Designing an antibody Fv against a Bacteroidota alpha/beta hydrolase

The target, an alpha/beta hydrolase from Bacteroidota: EQMIALAKMPFDFGDANISKITAPVLIISGDNDGLDKIELIKTYQLLGGAVAADLGAMPKSQLAIVPAQGHVTLMMQTATILNYLDSFLK

The starting Fv, numbered sequentially along each chain: VH: EVQLVESGAEVKKPGASVKVSCKASGYSLKYLALTWVRQAPGQGLEWMGWIYGNNGNTNYAQRLQGRVTMTTDTSTSTAYMELRSLRSDDTAVYYCARIFFVIFGGPYYILYPWGQGTLVTVSS VL: DIQMTQSPSSLSASVGDRVTITCRASQSTSHGANWYQQKPGKAPKLLISAIPGRPSGVPSRFSGSGSGTDFTLTISSLQPDDFATYYCQQNYGGVITFGQGTKLEIK

In silico complex, binder last:
Amino acid sequence: EQMIALAKMPFDFGDANISKITAPVLIISGDNDGLDKIELIKTYQLLGGAVAADLGAMPKSQLAIVPAQGHVTLMMQTATILNYLDSFLK
Amino acid sequence: EVQLVESGAEVKKPGASVKVSCKASGYSLKYLALTWVRQAPGQGLEWMGWIYGNNGNTNYAQRLQGRVTMTTDTSTSTAYMELRSLRSDDTAVYYCARIFFVIFGGPYYILYPWGQGTLVTVSS
Amino acid sequence: DIQMTQSPSSLSASVGDRVTITCRASQSTSHGANWYQQKPGKAPKLLISAIPGRPSGVPSRFSGSGSGTDFTLTISSLQPDDFATYYCQQNYGGVITFGQGTKLEIK
Repeated sequence: EQMIALAKMPFDFGDANISKITAPVLIISGDNDGLDKIELIKTYQLLGGAVAADLGAMPKSQLAIVPAQGHVTLMMQTATILNYLDSFLK
Repeated sequence: EVQLVESGAEVKKPGASVKVSCKASGYSLKYLALTWVRQAPGQGLEWMGWIYGNNGNTNYAQRLQGRVTMTTDTSTSTAYMELRSLRSDDTAVYYCARIFFVIFGGPYYILYPWGQGTLVTVSS
Repeated sequence: DIQMTQSPSSLSASVGDRVTITCRASQSTSHGANWYQQKPGKAPKLLISAIPGRPSGVPSRFSGSGSGTDFTLTISSLQPDDFATYYCQQNYGGVITFGQGTKLEIK
């Protein structure tokens, strides 16, 4: 398993500048993983997310904020992460 | 389920150009990011660049800048890679692949699926 | 650009062996590496993603690990279908980088 400790966001916006990505993006974050959740939600909005999909089309990009997870504990939630990833890759 | 089908093998002379196509099915091309990767005989994988299907924006490997052009045609759901001023060391199998973008702490580019590959032979 | 160096470049092993392939990045990116399997005449195939877990359809004998600059692909009990070339891959700064590959051959 990778034990990667992440510092607080914001993202480095080089090639990883999410607002420049025009293809679907899956975002997975723990609710207590040290990433700025307000900036994460803004990023998801820029990807076309955070809309009322029942009134229109479902956005292609996806967001999961996993409850009660820091970064290290989130990495241990293998089944949860794989479920989201497998669905997104299909 | 995206499927990527590439054009047939090509034989070219040094100095010519080649244009390899990659037809996407299963999703609209405008929702895809595609990358091109080549593999010379007996060698490893060499990244060439990527293109967004929606707006045609590209990023090319620095060593190929000026010789490579990637484009898309949404009306035919086809991406193209053109390599100009061919040399014998451009002989390779050229793959297209879809890039999935995943953010998990940081950004990951996951390459799936891949086209079947196009052999381009450059010989005198 | 990040350079990825795989070790070993080739490896002979028998069915049932435990096999470890390593990949070293020239600088830390704080994430893992993706792994691809390629058989002769075929396109590479995604085997292990840098995201924890094993994708659906990948046999349980394959696992990936590592952090910082050092990453490992492990095959716990080698099967005949596993003889192939394996590549690690990362992205940084808009650039996709592959290791040079590890060819796994039958002894």

All structures and shifts in binding were computed predictions, not measurements.

1. Tryptophan in place of heavy-chain Phe101, in CDR-H3, left predicted affinity about the same, and phenylalanine stayed. The larger ring traded target Ile21 for Phe13 but kept Ala23, Val25 and the backbone hydrogen bond with Leu26, suggesting room for either aromatic.

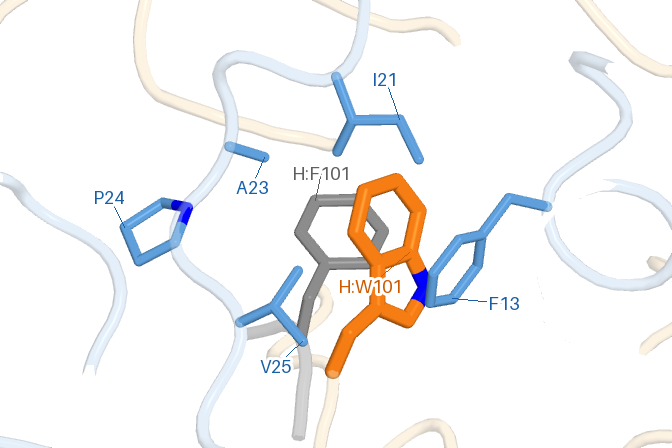
Tryptophan (orange) in place of heavy-chain Phe101 (gray), with target Phe13, Ile21, Ala23 and Val25 (blue). Throughout, dashed lines are the polar contacts of just the one model drawn; the discussion ignores those that don't recur across predictions.

2. Histidine in place of light-chain Ser56, in CDR-L2, was level with the starting design by the score and was not kept. Histidine added packing against target Asp86, but the existing hydrogen bond came from the binder's backbone, which may explain why the side chain mattered little.

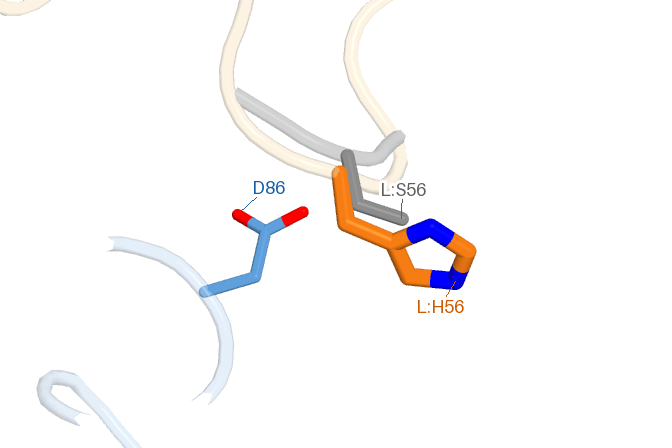
Histidine in place of light-chain Ser56, beside target Asp86.

3. With leucine in place of heavy-chain Phe100, in CDR-H3, predicted affinity was lower. The ring had rested against target Phe88 and Leu89, whereas the variant could not be placed reliably. This patch may need a broader surface than leucine offers.

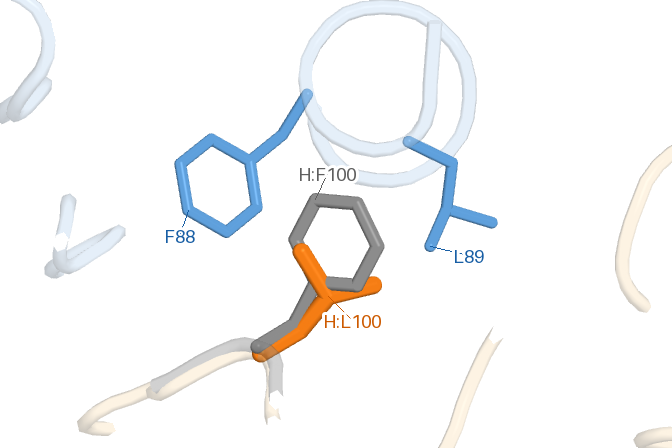
Leucine in place of heavy-chain Phe100, with target Phe88 and Leu89.

4. Phenylalanine in place of light-chain Pro52, in CDR-L2, made the modelled interface deteriorate sharply. Proline had nestled against target Met75 and Ile81, and no dependable binding mode emerged without it. The bulky ring may have crowded the site, or the loop may have needed proline's rigidity.

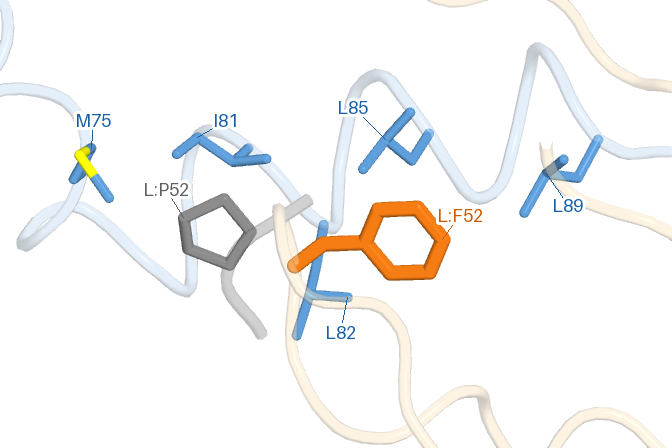
Phenylalanine in place of light-chain Pro52, near target Met75, Ile81 and Leu85.

5. The design with asparagine in place of heavy-chain Tyr109, in CDR-H3, was inferior by the score. Its position on the target was uncertain. Tyrosine had made no consistent target contact at this stage, so the contacts did not explain the loss.

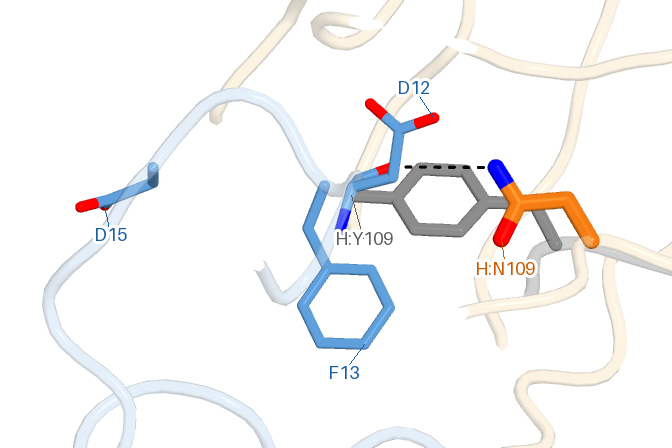
Asparagine in place of heavy-chain Tyr109, with target Asp12, Phe13 and Asp15.

6. Isoleucine in place of heavy-chain Phe104, in CDR-H3, gave higher predicted affinity and became part of the best design so far. Both residues touched target Ile28, Leu74, Met75 and Ile81, while heavy-chain Ile103 now also reached target Phe13. A compact, branched side chain probably fitted this hydrophobic pocket more comfortably.

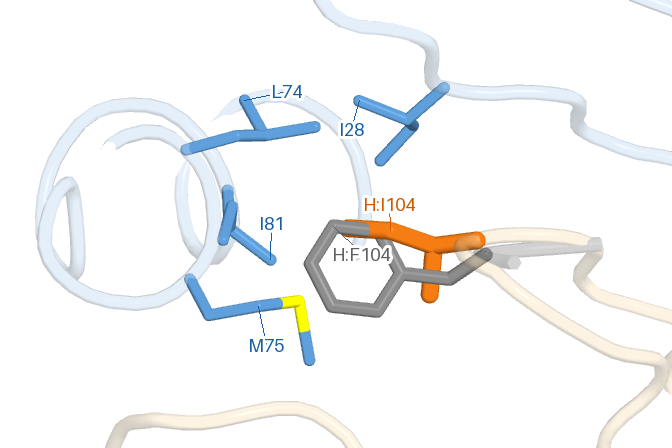
Isoleucine in place of heavy-chain Phe104, among target Ile28, Leu74, Met75 and Ile81.

7. With tyrosine in place of heavy-chain Asn55, in CDR-H2, the modelled interface improved, and the change was carried forward. Asparagine had only grazed target Lys20 and Thr22, but tyrosine lay against Lys20, whose long carbon chain can support a ring. Elsewhere, heavy-chain Tyr27 and Tyr31 gained packing with target Lys60 and Thr22, respectively, and the backbone of light-chain Gly93 hydrogen-bonded to target Asp12.

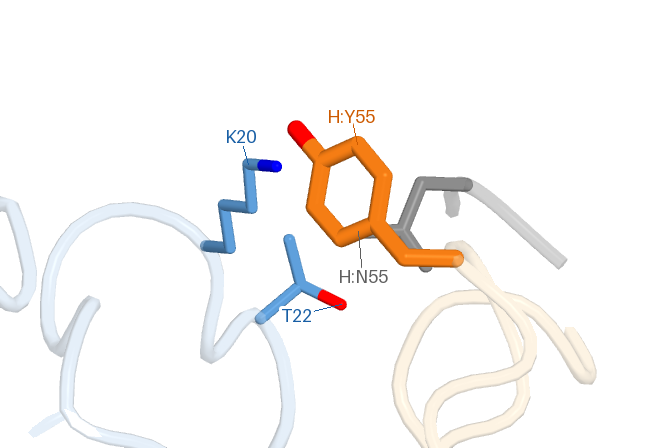
Tyrosine in place of heavy-chain Asn55, beside target Lys20 and Thr22.

8. Lysine in place of heavy-chain Ile104 was far inferior by the score to the best design so far. Isoleucine's packing with target Ile28, Leu74, Met75 and Ile81 gave way to an unreliable complex. Burying a charge among these nonpolar residues was probably costly.

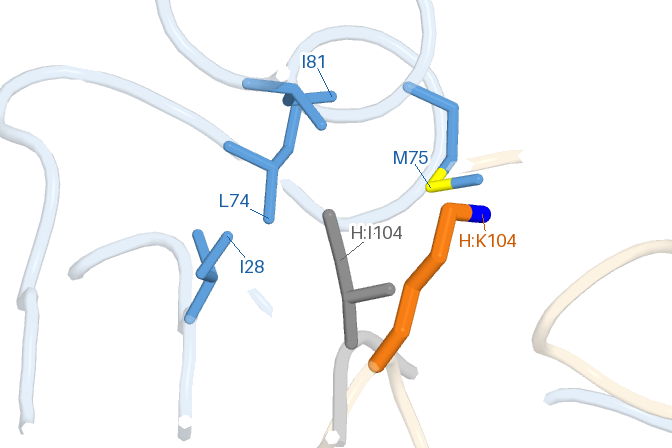
Lysine in place of heavy-chain Ile104, overlaid on the earlier design's pose, with target Ile28, Leu74, Met75 and Ile81.

9. With glutamine in place of heavy-chain Pro107, in CDR-H3, predicted affinity was essentially unchanged, so proline remained. Glutamine kept the contact with target Asp12, hydrogen-bonded to its backbone and reached Phe13, but heavy-chain Ile103 lost target Phe11. The gains and the loss may have cancelled.

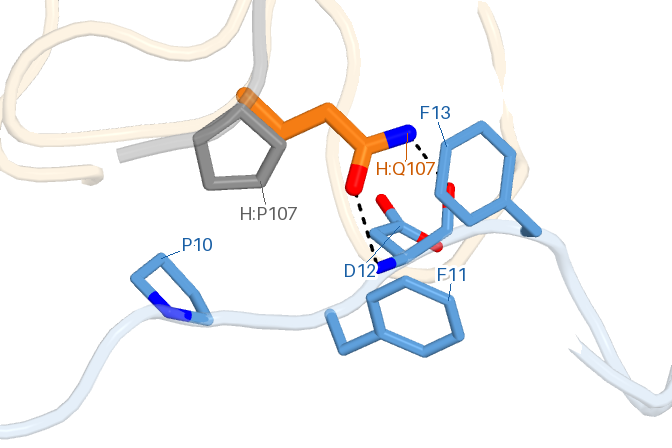
Glutamine in place of heavy-chain Pro107, alongside target Pro10 to Phe13.

10. Lysine in place of heavy-chain Tyr55 lowered predicted affinity. The packing against target Lys20 disappeared, and no lasting contact replaced it. Loss of the ring was a likely cause, perhaps compounded by repulsion between the lysines.

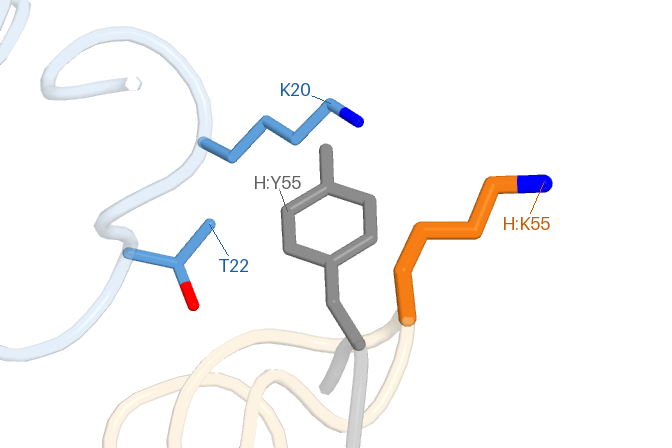
Lysine in place of heavy-chain Tyr55, with target Lys20 and Thr22.

11. With glycine in place of heavy-chain Ile103, in CDR-H3, the modelled interface deteriorated severely. Isoleucine had packed against target Phe11, Val25 and Ile27 while its backbone paired with Leu26 and Ile28. The variant found no convincing arrangement, plausibly because glycine both removed the packing and loosened the paired backbone.

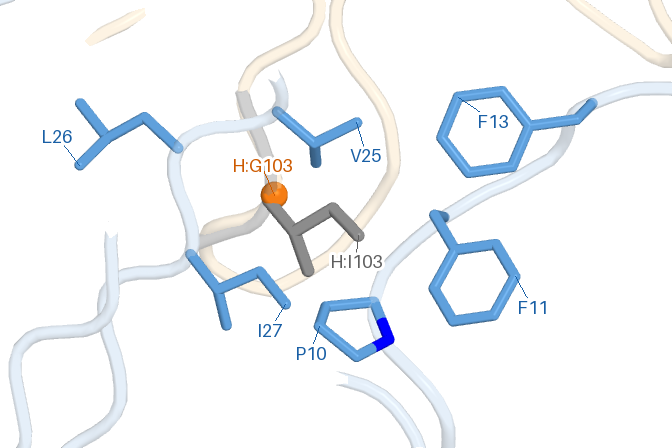
Glycine in place of heavy-chain Ile103, with target Phe11, Val25, Leu26 and Ile27.

12. Phenylalanine in place of heavy-chain Leu32, in CDR-H1, proved inferior by the score. Either side chain merely brushed target Ala23, so the extra bulk added no packing, and the contacts left the decline unexplained.

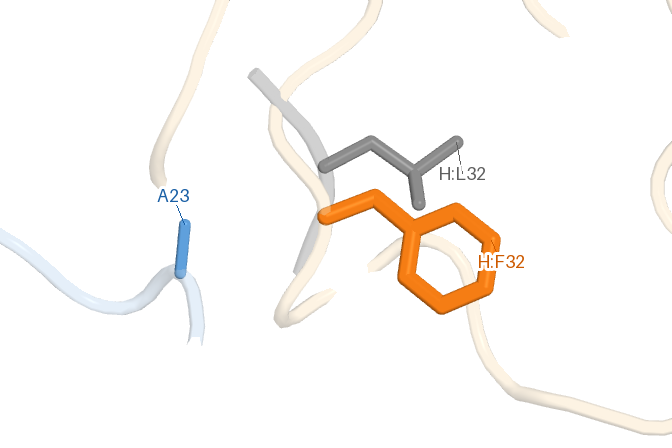
Phenylalanine in place of heavy-chain Leu32, near target Ala23.

13. Asparagine in place of heavy-chain Tyr52, in CDR-H2, gave much lower predicted affinity. Packing against target Ile21 was exchanged for hydrogen bonds to Lys20, Thr22 and Ala23, and the binder shifted. Some new packing formed, but heavy-chain Lys30 and Tyr31 lost target Thr22, and heavy-chain Trp50 lost target Phe13. The new bonds apparently could not replace a ring that helped seat the binder.

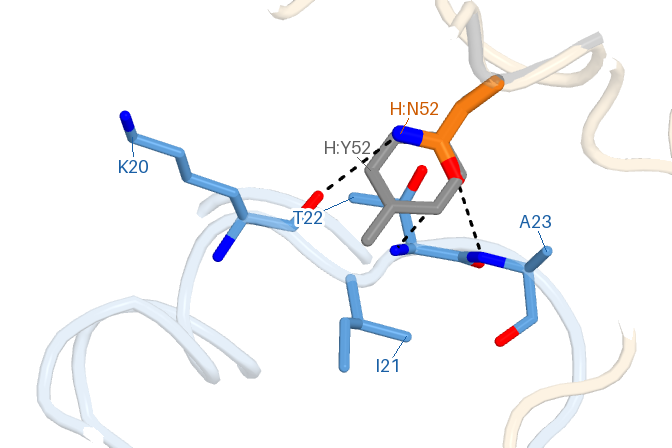
Asparagine in place of heavy-chain Tyr52, with the old binder overlaid on the new pose, beside target Lys20 to Ala23.

14. Isoleucine in place of heavy-chain Val102, in CDR-H3, was superior by the score and joined the best design so far. It kept target Leu26 and Phe88 and reached Leu85, suggesting that the extra carbon filled a hydrophobic gap. Heavy-chain Tyr55 also gained a hydrogen bond to target Asp15, and heavy-chain Ile103 and Pro107 met target Pro10.

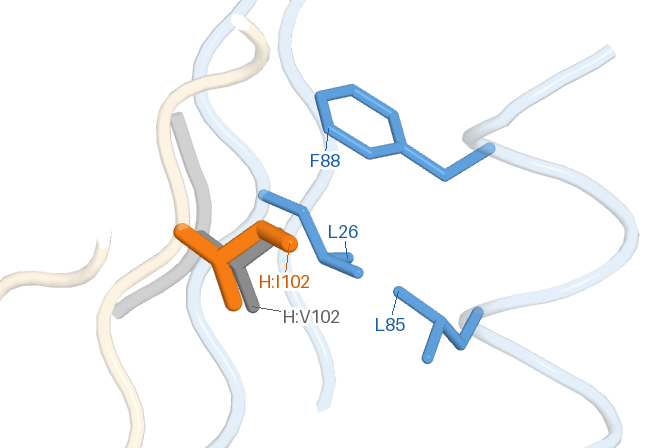
Isoleucine in place of heavy-chain Val102, among target Leu26, Leu85 and Phe88.

15. Tyrosine in place of heavy-chain Gly106, in CDR-H3, caused the modelled interface to deteriorate greatly. Glycine had scarcely met target Pro10. Tyrosine reached target Leu6, but heavy-chain Trp50, Tyr52 and Asn54 lost their packing with target Gly14, Ala23 and Thr22, respectively. The loop may have depended on glycine's small size or flexibility.

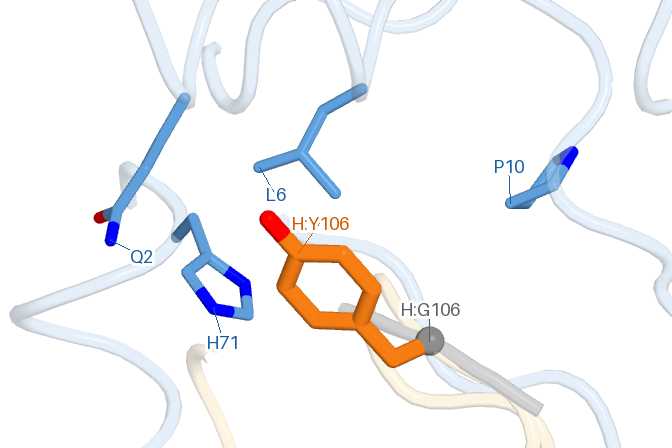
Tyrosine in place of heavy-chain Gly106, with target Gln2, Leu6, Pro10 and His71.

16. With serine in place of heavy-chain Lys30, in CDR-H1, predicted affinity was far lower. The backbone hydrogen bond to target Thr22 survived, so the local contacts offered no explanation. Farther away, some contacts formed and others broke, including the hydrogen bond from heavy-chain Tyr52 to the backbone of target Phe13.

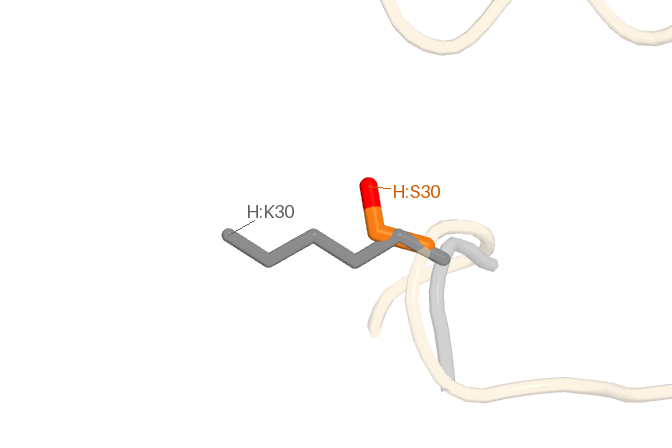
Serine in place of heavy-chain Lys30, with no target residue near enough to draw.

17. The design with isoleucine in place of heavy-chain Phe101 was inferior by the score. It held target Phe13, Val25 and the backbone bond with Leu26 but lost Ala23. Since tryptophan had been tolerated, this site seemed to prefer a broad aromatic face.

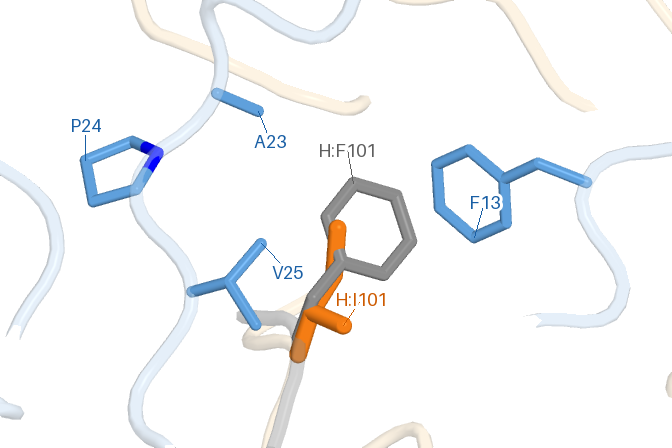
Isoleucine in place of heavy-chain Phe101, with target Phe13, Ala23, Pro24 and Val25.

18. Glutamate in place of heavy-chain Tyr55 lowered predicted affinity. Tyrosine had packed against target Asp15 and Lys20 and hydrogen-bonded to Asp15, whereas glutamate held no stable contact. With asparagine and both charges faring worse, the ring probably mattered more than any charge pairing with target Lys20.

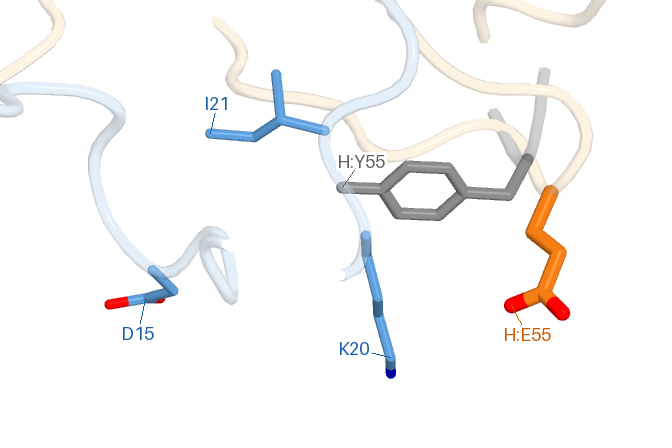
Glutamate in place of heavy-chain Tyr55, near target Asp15, Lys20 and Ile21.

Design 14 was the best overall, with far higher predicted affinity than the start and a confidently modelled interface. Its heavy chain carried tyrosine in place of Asn55 and isoleucine in place of both Val102 and Phe104.

The final sequence: VH: EVQLVESGAEVKKPGASVKVSCKASGYSLKYLALTWVRQAPGQGLEWMGWIYGNYGNTNYAQRLQGRVTMTTDTSTSTAYMELRSLRSDDTAVYYCARIFFIIIGGPYYILYPWGQGTLVTVSS VL: DIQMTQSPSSLSASVGDRVTITCRASQSTSHGANWYQQKPGKAPKLLISAIPGRPSGVPSRFSGSGSGTDFTLTISSLQPDDFATYYCQQNYGGVITFGQGTKLEIK

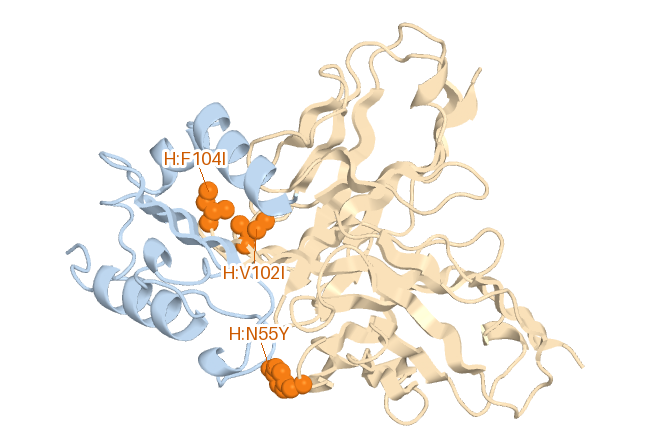
The final complex, with the target pale blue, the binder pale orange and the changed side chains as orange spheres.

The predictions favored a hydrophobic CDR-H3 whose backbone paired with target Leu26 and Ile28. In the heavy chain, that meant phenylalanine at 100 against target Phe88 and Leu89, an aromatic at 101, and isoleucine at 102, 103 and 104, the last in the pocket around target Leu74, Met75 and Ile81. They also favored tyrosines at heavy-chain 52 and 55, beside target Ile21 and Lys20, and proline at light-chain 52. They disfavored a charge at heavy-chain 55, lysine at 104, glycine at 103 and trading the ring at 52 for a small polar group. Also best avoided, by the score, were large rings at heavy-chain 32 and 106 or light-chain 52, and shorter polar replacements for heavy-chain Lys30 and Tyr109.